Student: The target is glutathione transferase: MTLKVHGHPQSTSTRRVLLILKEKKIPYELISIDWAVAQHKQPEWLQFHPFAQIPYIEDDGFVLYESRAIARYLVAAYPEEGPVLIPAAEAGVKAHALFEQAVAVEAFNFDPTVAAILTERLYKPFAGLTPDEAQVAVLVGQLETKLAGYERILTHSKYLTGEEVTLADLFHVPFLSLFGAGKIDVLTDEEKAKKWPNVVRYVHWLASRRYLIHIDRWANDLLEREASKSI

The starting nanobody, numbered sequentially like the target, is: DVQLVESGGGLVQPGGSLRLSCAASGFRFSNFKMGWFRQAPGKEREFIGSIGSRGGRTFYAVSEKGRFTISRDNSKNTLYLQMNSLRPEDTAVYYCAAKFWMFDTEIEYWGQGTLVTVSS

Here is the predicted structure of the unmutated complex.
Amino acid sequence: MTLKVHGHPQSTSTRRVLLILKEKKIPYELISIDWAVAQHKQPEWLQFHPFAQIPYIEDDGFVLYESRAIARYLVAAYPEEGPVLIPAAEAGVKAHALFEQAVAVEAFNFDPTVAAILTERLYKPFAGLTPDEAQVAVLVGQLETKLAGYERILTHSKYLTGEEVTLADLFHVPFLSLFGAGKIDVLTDEEKAKKWPNVVRYVHWLASRRYLIHIDRWANDLLEREASKSI
Amino acid sequence: DVQLVESGGGLVQPGGSLRLSCAASGFRFSNFKMGWFRQAPGKEREFIGSIGSRGGRTFYAVSEKGRFTISRDNSKNTLYLQMNSLRPEDTAVYYCAAKFWMFDTEIEYWGQGTLVTVSS
């Protein structure tokens, strides 16, 4: 049976899963939720995702939620396809501990701050609401503090754990791909970017991966839903 | 300044009908899913049903199936609830809600409510 992803093509968490599926060349079917009725907030969804969120997968009757856990499952369940993306089993406890550290760095030092900025600058305008620009200024300052931490790491290594790319690096891609739409210029403004030359190098490499998940189709997906609203 | 203002509540006899309205302003109404809820005195707020942002799909709580109809007019930024065959147990404050989901973001607004009393 083909692996099923229950999510939405515009969800950053769903795109995290889709990126790994594409990197590993795993066949899948994306089953998009119906935003119009908040399908993921209905009681029957709770049997698959206890926090009423997206995505979850179905892999031959096995149901799993949490995009980062799903990615680790995919790497372990499909070891023959595509890149390895986690330390080898024989690499030892320390290599695996450094990998877990890098995963936590992304989850706690990158994701929450960027998600908060995008709420103000991307999602609120879609809802017809005005961004809180004072709050955005605070959040951008927090992001710059985190980027300084990233720069200290990346001065001494090519990727977060060393010379090999892992899931921890790829987990940044869905949010990085929205920096343009969210008008987050800390890495693209010529003067600001000079503060973090190794982060800029790192992000340029990561940005090339976003083409595998077709993030720029987001506006077209909205237009398709408009065309179908007569249903 | 987001506003959801319910109207159309009042006293009605058992077996009667009422049409509630919810006027919305301060947000892009056509991008929000809309729903109706009610709260009887001393009870928890109860879901009645919802309607998709474009109006094509509706979803109703099982207990209300067949008596209530939800509709919306995006050109007037208004949500409606048609209630038929009303019973004394339908007495409650009725609330409209507007919900928006995009990615990991949820935005939600509530009206202040309108009282419906069903009694002889």

Tutor: All structures and effects on binding here come from computation, not experiment.

Student: Is the nanobody a worse binder after p.Phe27His/p.Lys33Arg/p.Phe103Leu, in CDR1 and CDR3?

Tutor: No, predicted binding is about the same. Neither design docks reliably, so there are no contacts to compare. The starting design remains our template.

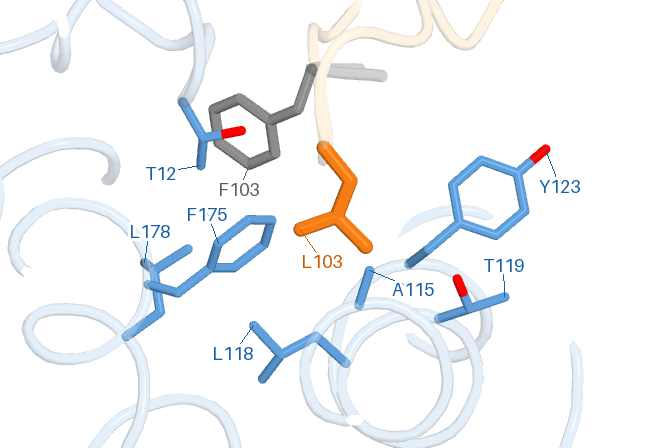
Mutation p.Phe103Leu near target Tyr123 and Phe175, with the old side chain gray, the new orange and target residues blue. Here and below, any dashes link polar atoms that lie close in one sampled model; the text follows the consensus of the predictions, so the two can differ.

Student: Would p.Asn31Arg, in CDR1, make binding worse or better?

Tutor: Far better, by prediction, and this becomes the template. Binder Arg31 lies against target Phe126 and hydrogen-bonds to its backbone. Arginine's longer reach probably supplies an anchor that asparagine cannot.

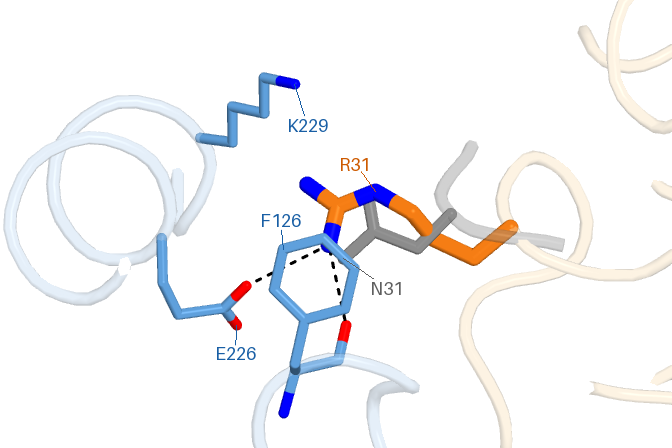
Mutation p.Asn31Arg near target Phe126, Glu226 and Lys229.

Student: What does p.Ser53Asp/p.Arg54Leu/p.Asp104Ser do to the complex's strength?

Tutor: In CDR2, Ser53 and Arg54 touch target Ala36, and Arg54 forms a salt bridge with target Asp34. In CDR3, Asp104 hydrogen-bonds to target Ser11, Thr12 and Ser13. The mutations greatly weaken the modelled complex, leaving no reliable pose. Lost polar pairings may be responsible, but no mutation is isolated.

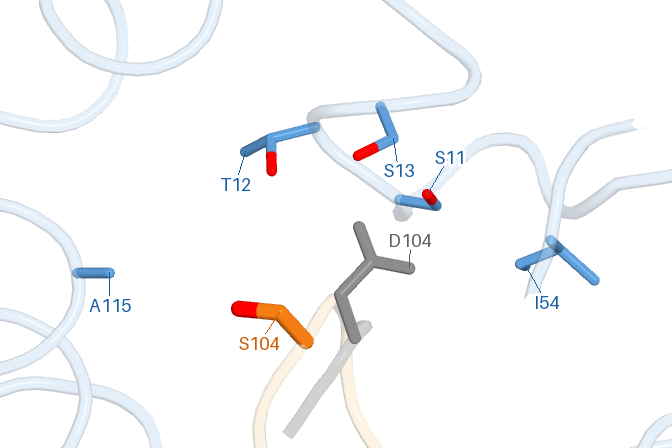
Mutation p.Asp104Ser near target Ser11, Thr12 and Ser13.

Student: Does p.Trp101Met/p.Thr105Ile/p.Ile107Leu bind worse than the template?

Tutor: These CDR3 residues touch the target at Ala38 and Lys41, at Tyr123, and at Leu129, respectively. Predicted binding improves, so all three mutations carry forward. Binder Met101 and Ile105 keep the same partners, while Leu107 only grazes the target. Flexible methionine may fit more easily, and isoleucine may suit the tyrosine ring better than polar threonine.

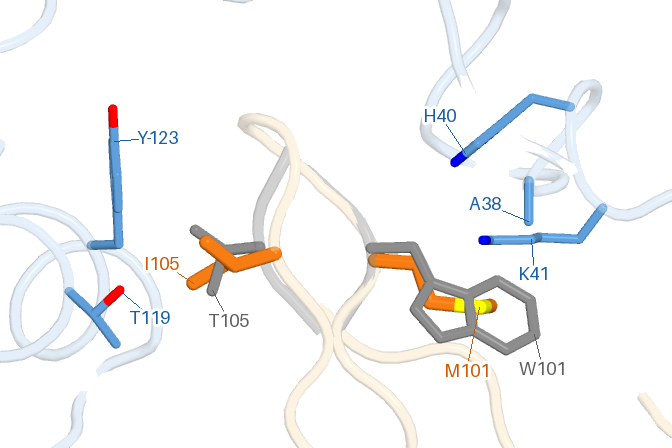
Mutations p.Trp101Met/p.Thr105Ile near target Ala38, Lys41 and Tyr123.

Student: Would p.Arg28Ile/p.Lys33Ser/p.Arg54Lys hurt or help?

Tutor: In CDR1, Arg28 hydrogen-bonds to target Ala127 and Ser230, and Lys33 skims target Ala38 and Gln42; binder Arg54 pairs with target Asp34. The variant is predicted to bind better and becomes the template. Binder Ile28 keeps the backbone bond and adds packing against target Ala127 and Gly128, while Ser33 and Lys54 make little contact. That nonpolar packing perhaps outweighs the lost salt bridges, including one between binder Arg31 and target Glu226.

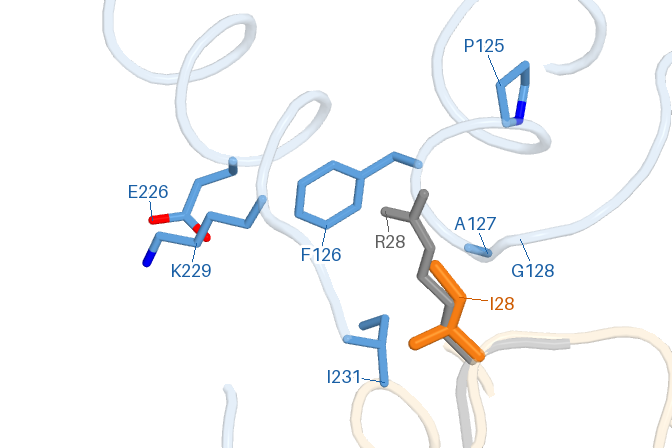
Mutation p.Arg28Ile near target Ala127 and Gly128.

Student: How does p.Phe100Leu/p.Met102Leu/p.Ile105Thr affect the complex?

Tutor: Binder Phe100 rests on target Phe126 and Ala127, Met102 on target Trp35 and Phe126, and Ile105 on target Tyr123. The predicted complex is much weaker. Positions 100 and 105 keep their partners, but Leu102 trades target Trp35 for Tyr123 and Leu223. Shorter side chains plausibly cover this aromatic surface less well.

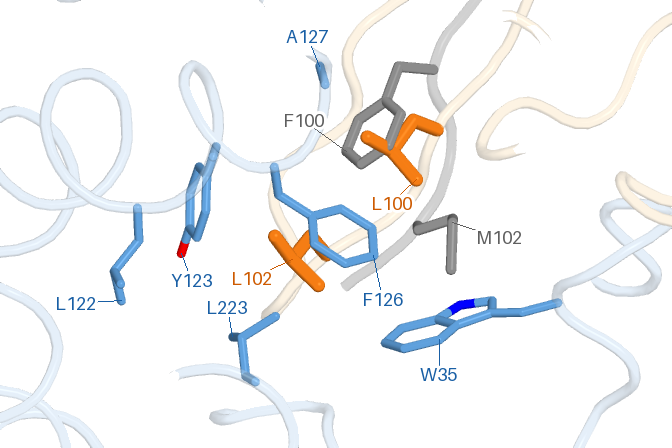
Mutations p.Phe100Leu/p.Met102Leu near target Trp35, Tyr123 and Phe126.

Student: Is binding worse after p.Arg31His/p.Ser53Lys/p.Asp104Thr?

Tutor: The original residues all hydrogen-bond to target backbone: at Phe126, at Ala36, and at Thr12 and Ser13, respectively. Yes, predicted binding is far worse, with no dependable placement. Histidine may lack the reach, and threonine the charge, that those sites favor.

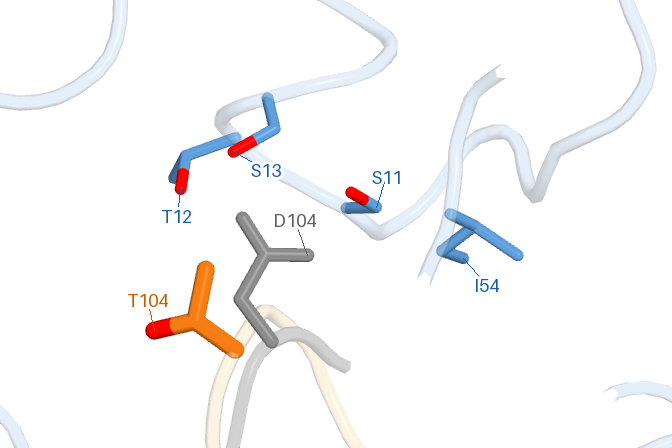
Mutation p.Asp104Thr near target Ser11, Thr12 and Ser13.

Student: Hypothetically, would p.Phe32Leu/p.Arg57Leu/p.Phe103Tyr bind worse or better?

Tutor: Binder Phe32 touches target Ala127, Arg57 touches target Val37, and Phe103 sits among target Gln10, Tyr123, Phe126 and Leu223. Computed binding is far worse. Leu32 keeps its partner, Leu57 makes only glancing contact, and binder Ser53 loses its backbone bond. Tyr103 hydrogen-bonds to target Gln10 but leaves Phe126 and Leu223 for Leu178. The added bond apparently cannot repay the combined losses.

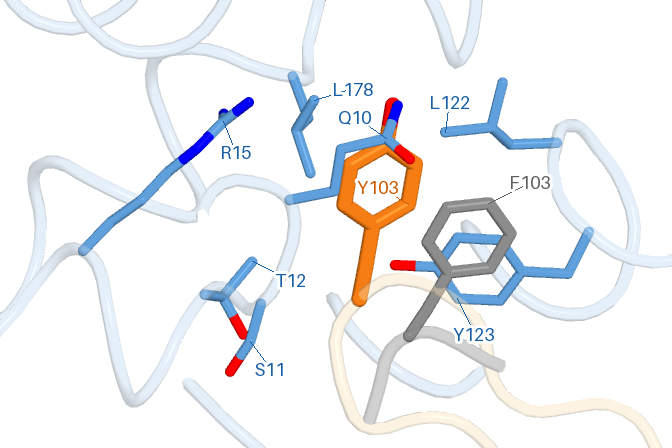
Mutation p.Phe103Tyr near target Gln10, Tyr123 and Leu178.

Student: What does p.Phe32Tyr/p.Asp104Lys/p.Ile105Val do to the complex?

Tutor: Binder Phe32 and Ile105 meet target Ala127 and Tyr123, while Asp104 bonds to target residues 11–13. The modelled complex weakens sharply and has no trustworthy pose. Lysine probably mismatches a helix start, where exposed backbone NH groups favor negative charge, though the other mutations may contribute.

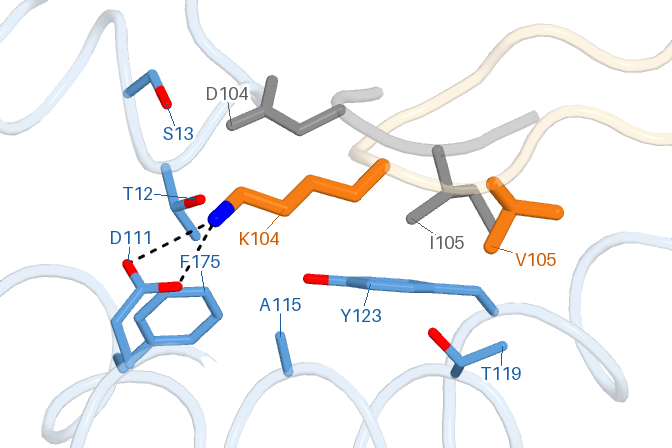
Mutations p.Asp104Lys/p.Ile105Val near target Thr12, Ser13 and Tyr123.

Student: Is the nanobody a worse binder after p.Ser53Tyr?

Tutor: Ser53 bonds backbone to backbone with target Ala36. No, expected binding is about the same, so the template stays. Tyr53 instead leans on target Trp35 and Ala36, perhaps an even exchange of hydrogen bonding for packing.

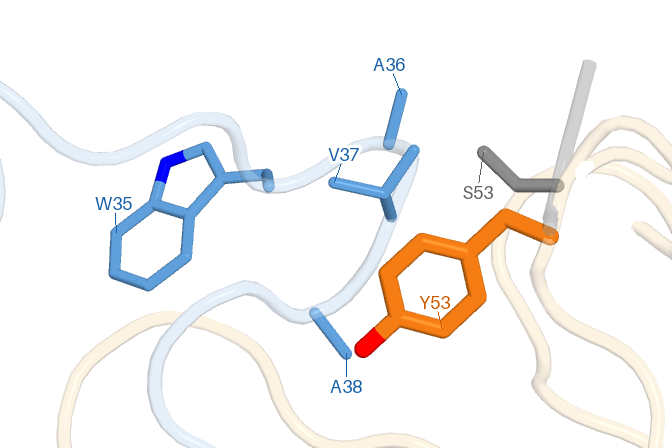
Mutation p.Ser53Tyr near target Trp35 and Ala36.

Student: Would p.Met101Val make binding worse or better?

Tutor: Met101 lies against target Ala38 and Lys41. Predicted binding is worse. Valine keeps both partners, but binder Ser53 loses its backbone bond, and binder Phe103 moves from target Tyr123 and Phe126 toward His8, Ser11 and Trp35. A short, beta-branched residue may reshape CDR3.

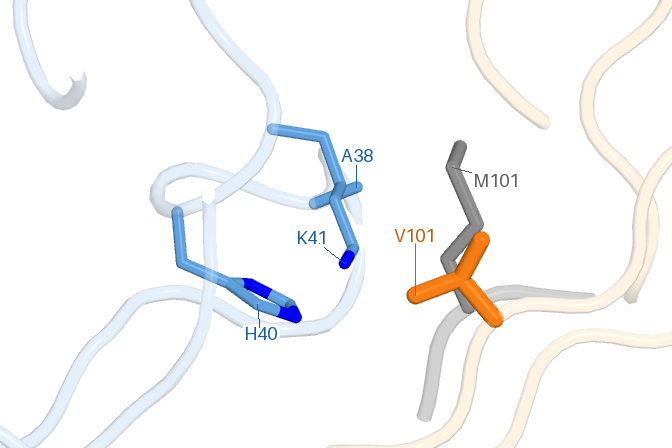
Mutation p.Met101Val near target Ala38, His40 and Lys41.

Student: How does p.Met101Leu/p.Ile105Val/p.Leu107Asp change the complex's strength?

Tutor: Met101 contacts target Ala38 and Lys41, Ile105 contacts target Tyr123, and Leu107 brushes target Thr119, Lys124 and Leu129. Computed strength falls greatly. The binder shifts, with Leu101 moving to target Trp35 and both Val105 and Asp107 touching target Tyr123. Contacts with target Ala36, Val37 and Leu129 are lost, which may outweigh those gained.

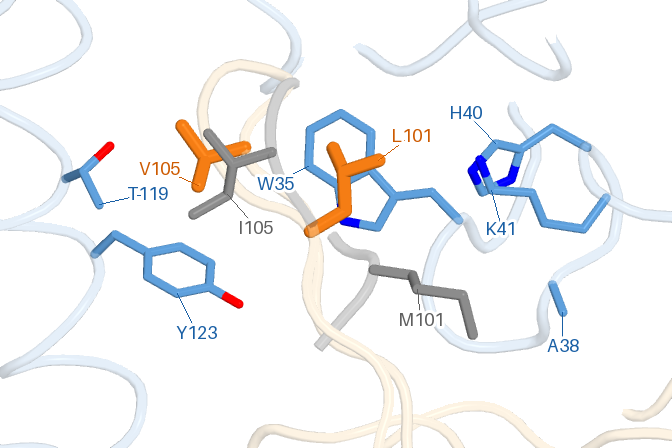
Mutations p.Met101Leu/p.Ile105Val near target Trp35, Lys41 and Tyr123.

Student: Does p.Leu107Tyr bind worse than the template?

Tutor: Leu107 only skims target Thr119, Lys124 and Leu129. Yes, predicted binding is far worse, without a reliable pose. Such light contacts don't explain this; the larger ring might crowd the target or distort CDR3.

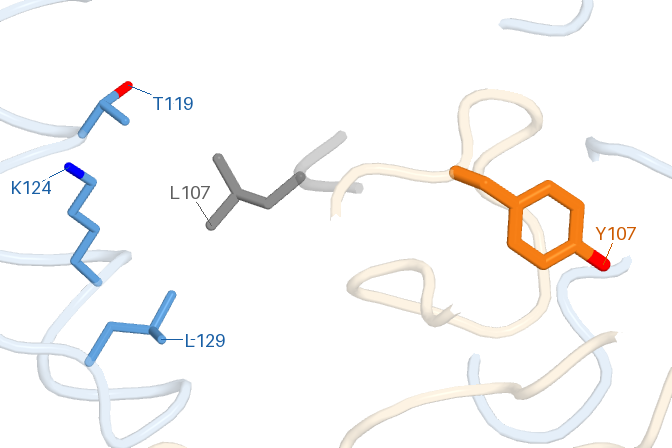
Mutation p.Leu107Tyr, overlaid on the template's pose, near target Thr119, Lys124 and Leu129.

Student: Would p.Ile28Thr/p.Phe100Leu/p.Met101Lys hurt or help?

Tutor: Ile28 and Phe100 together cover target residues 126–128, and Met101 meets target Ala38 and Lys41. The mutations are predicted to hurt greatly. The pose shifts: Thr28 retains only its backbone bond, Leu100 keeps its partners, and Lys101 moves to target Ile54. Reduced packing and repulsion from target Lys41 are both plausible causes.

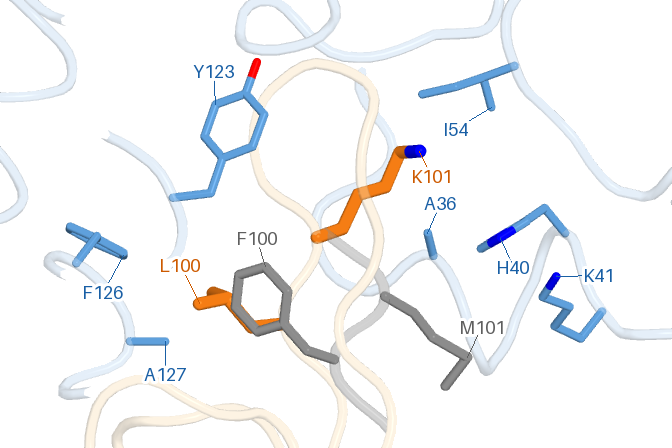
Mutations p.Phe100Leu/p.Met101Lys near target Lys41, Ile54 and Phe126.

Student: Which design is best overall?

Tutor: The template carrying p.Arg28Ile/p.Asn31Arg/p.Lys33Ser/p.Arg54Lys/p.Trp101Met/p.Thr105Ile/p.Ile107Leu. It is predicted to bind far better than the start, with moderate confidence in its interface. Its sequence is: DVQLVESGGGLVQPGGSLRLSCAASGFIFSRFSMGWFRQAPGKEREFIGSIGSKGGRTFYAVSEKGRFTISRDNSKNTLYLQMNSLRPEDTAVYYCAAKFMMFDIELEYWGQGTLVTVSS

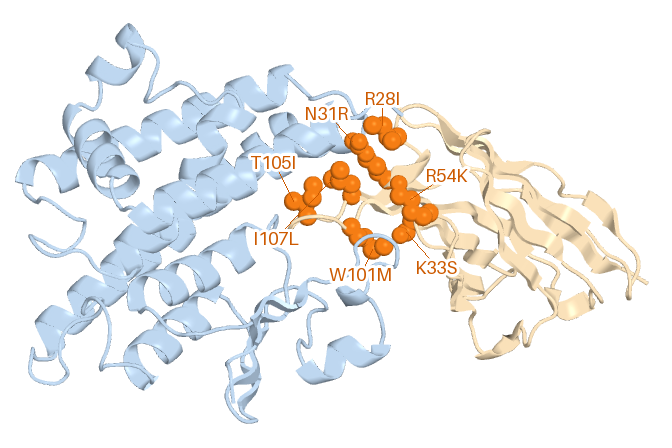
The final complex, with the target pale blue, the binder pale orange and mutated side chains as orange spheres.

Student: What does this target want from a binder?

Tutor: The predictions favor nonpolar cover over target Tyr123 and residues 126–129, supplied by binder Phe27, Ile28, Phe32, Phe100, Met102, Phe103, Ile105 and Tyr109. They also favor polar anchors: Arg31 reaching the backbone of target Phe126, and Asp104 bonding to target residues 11–13. Near target Lys41, binder Glu106 forms a salt bridge and flexible Met101 provides packing.

Single mutations support arginine at binder position 31, allow serine or tyrosine at 53, and argue against valine at 101 and tyrosine at 107. Replacing Asp104 or shrinking Phe100 or Ile105 also looks unfavorable, although that evidence comes only from combined mutations.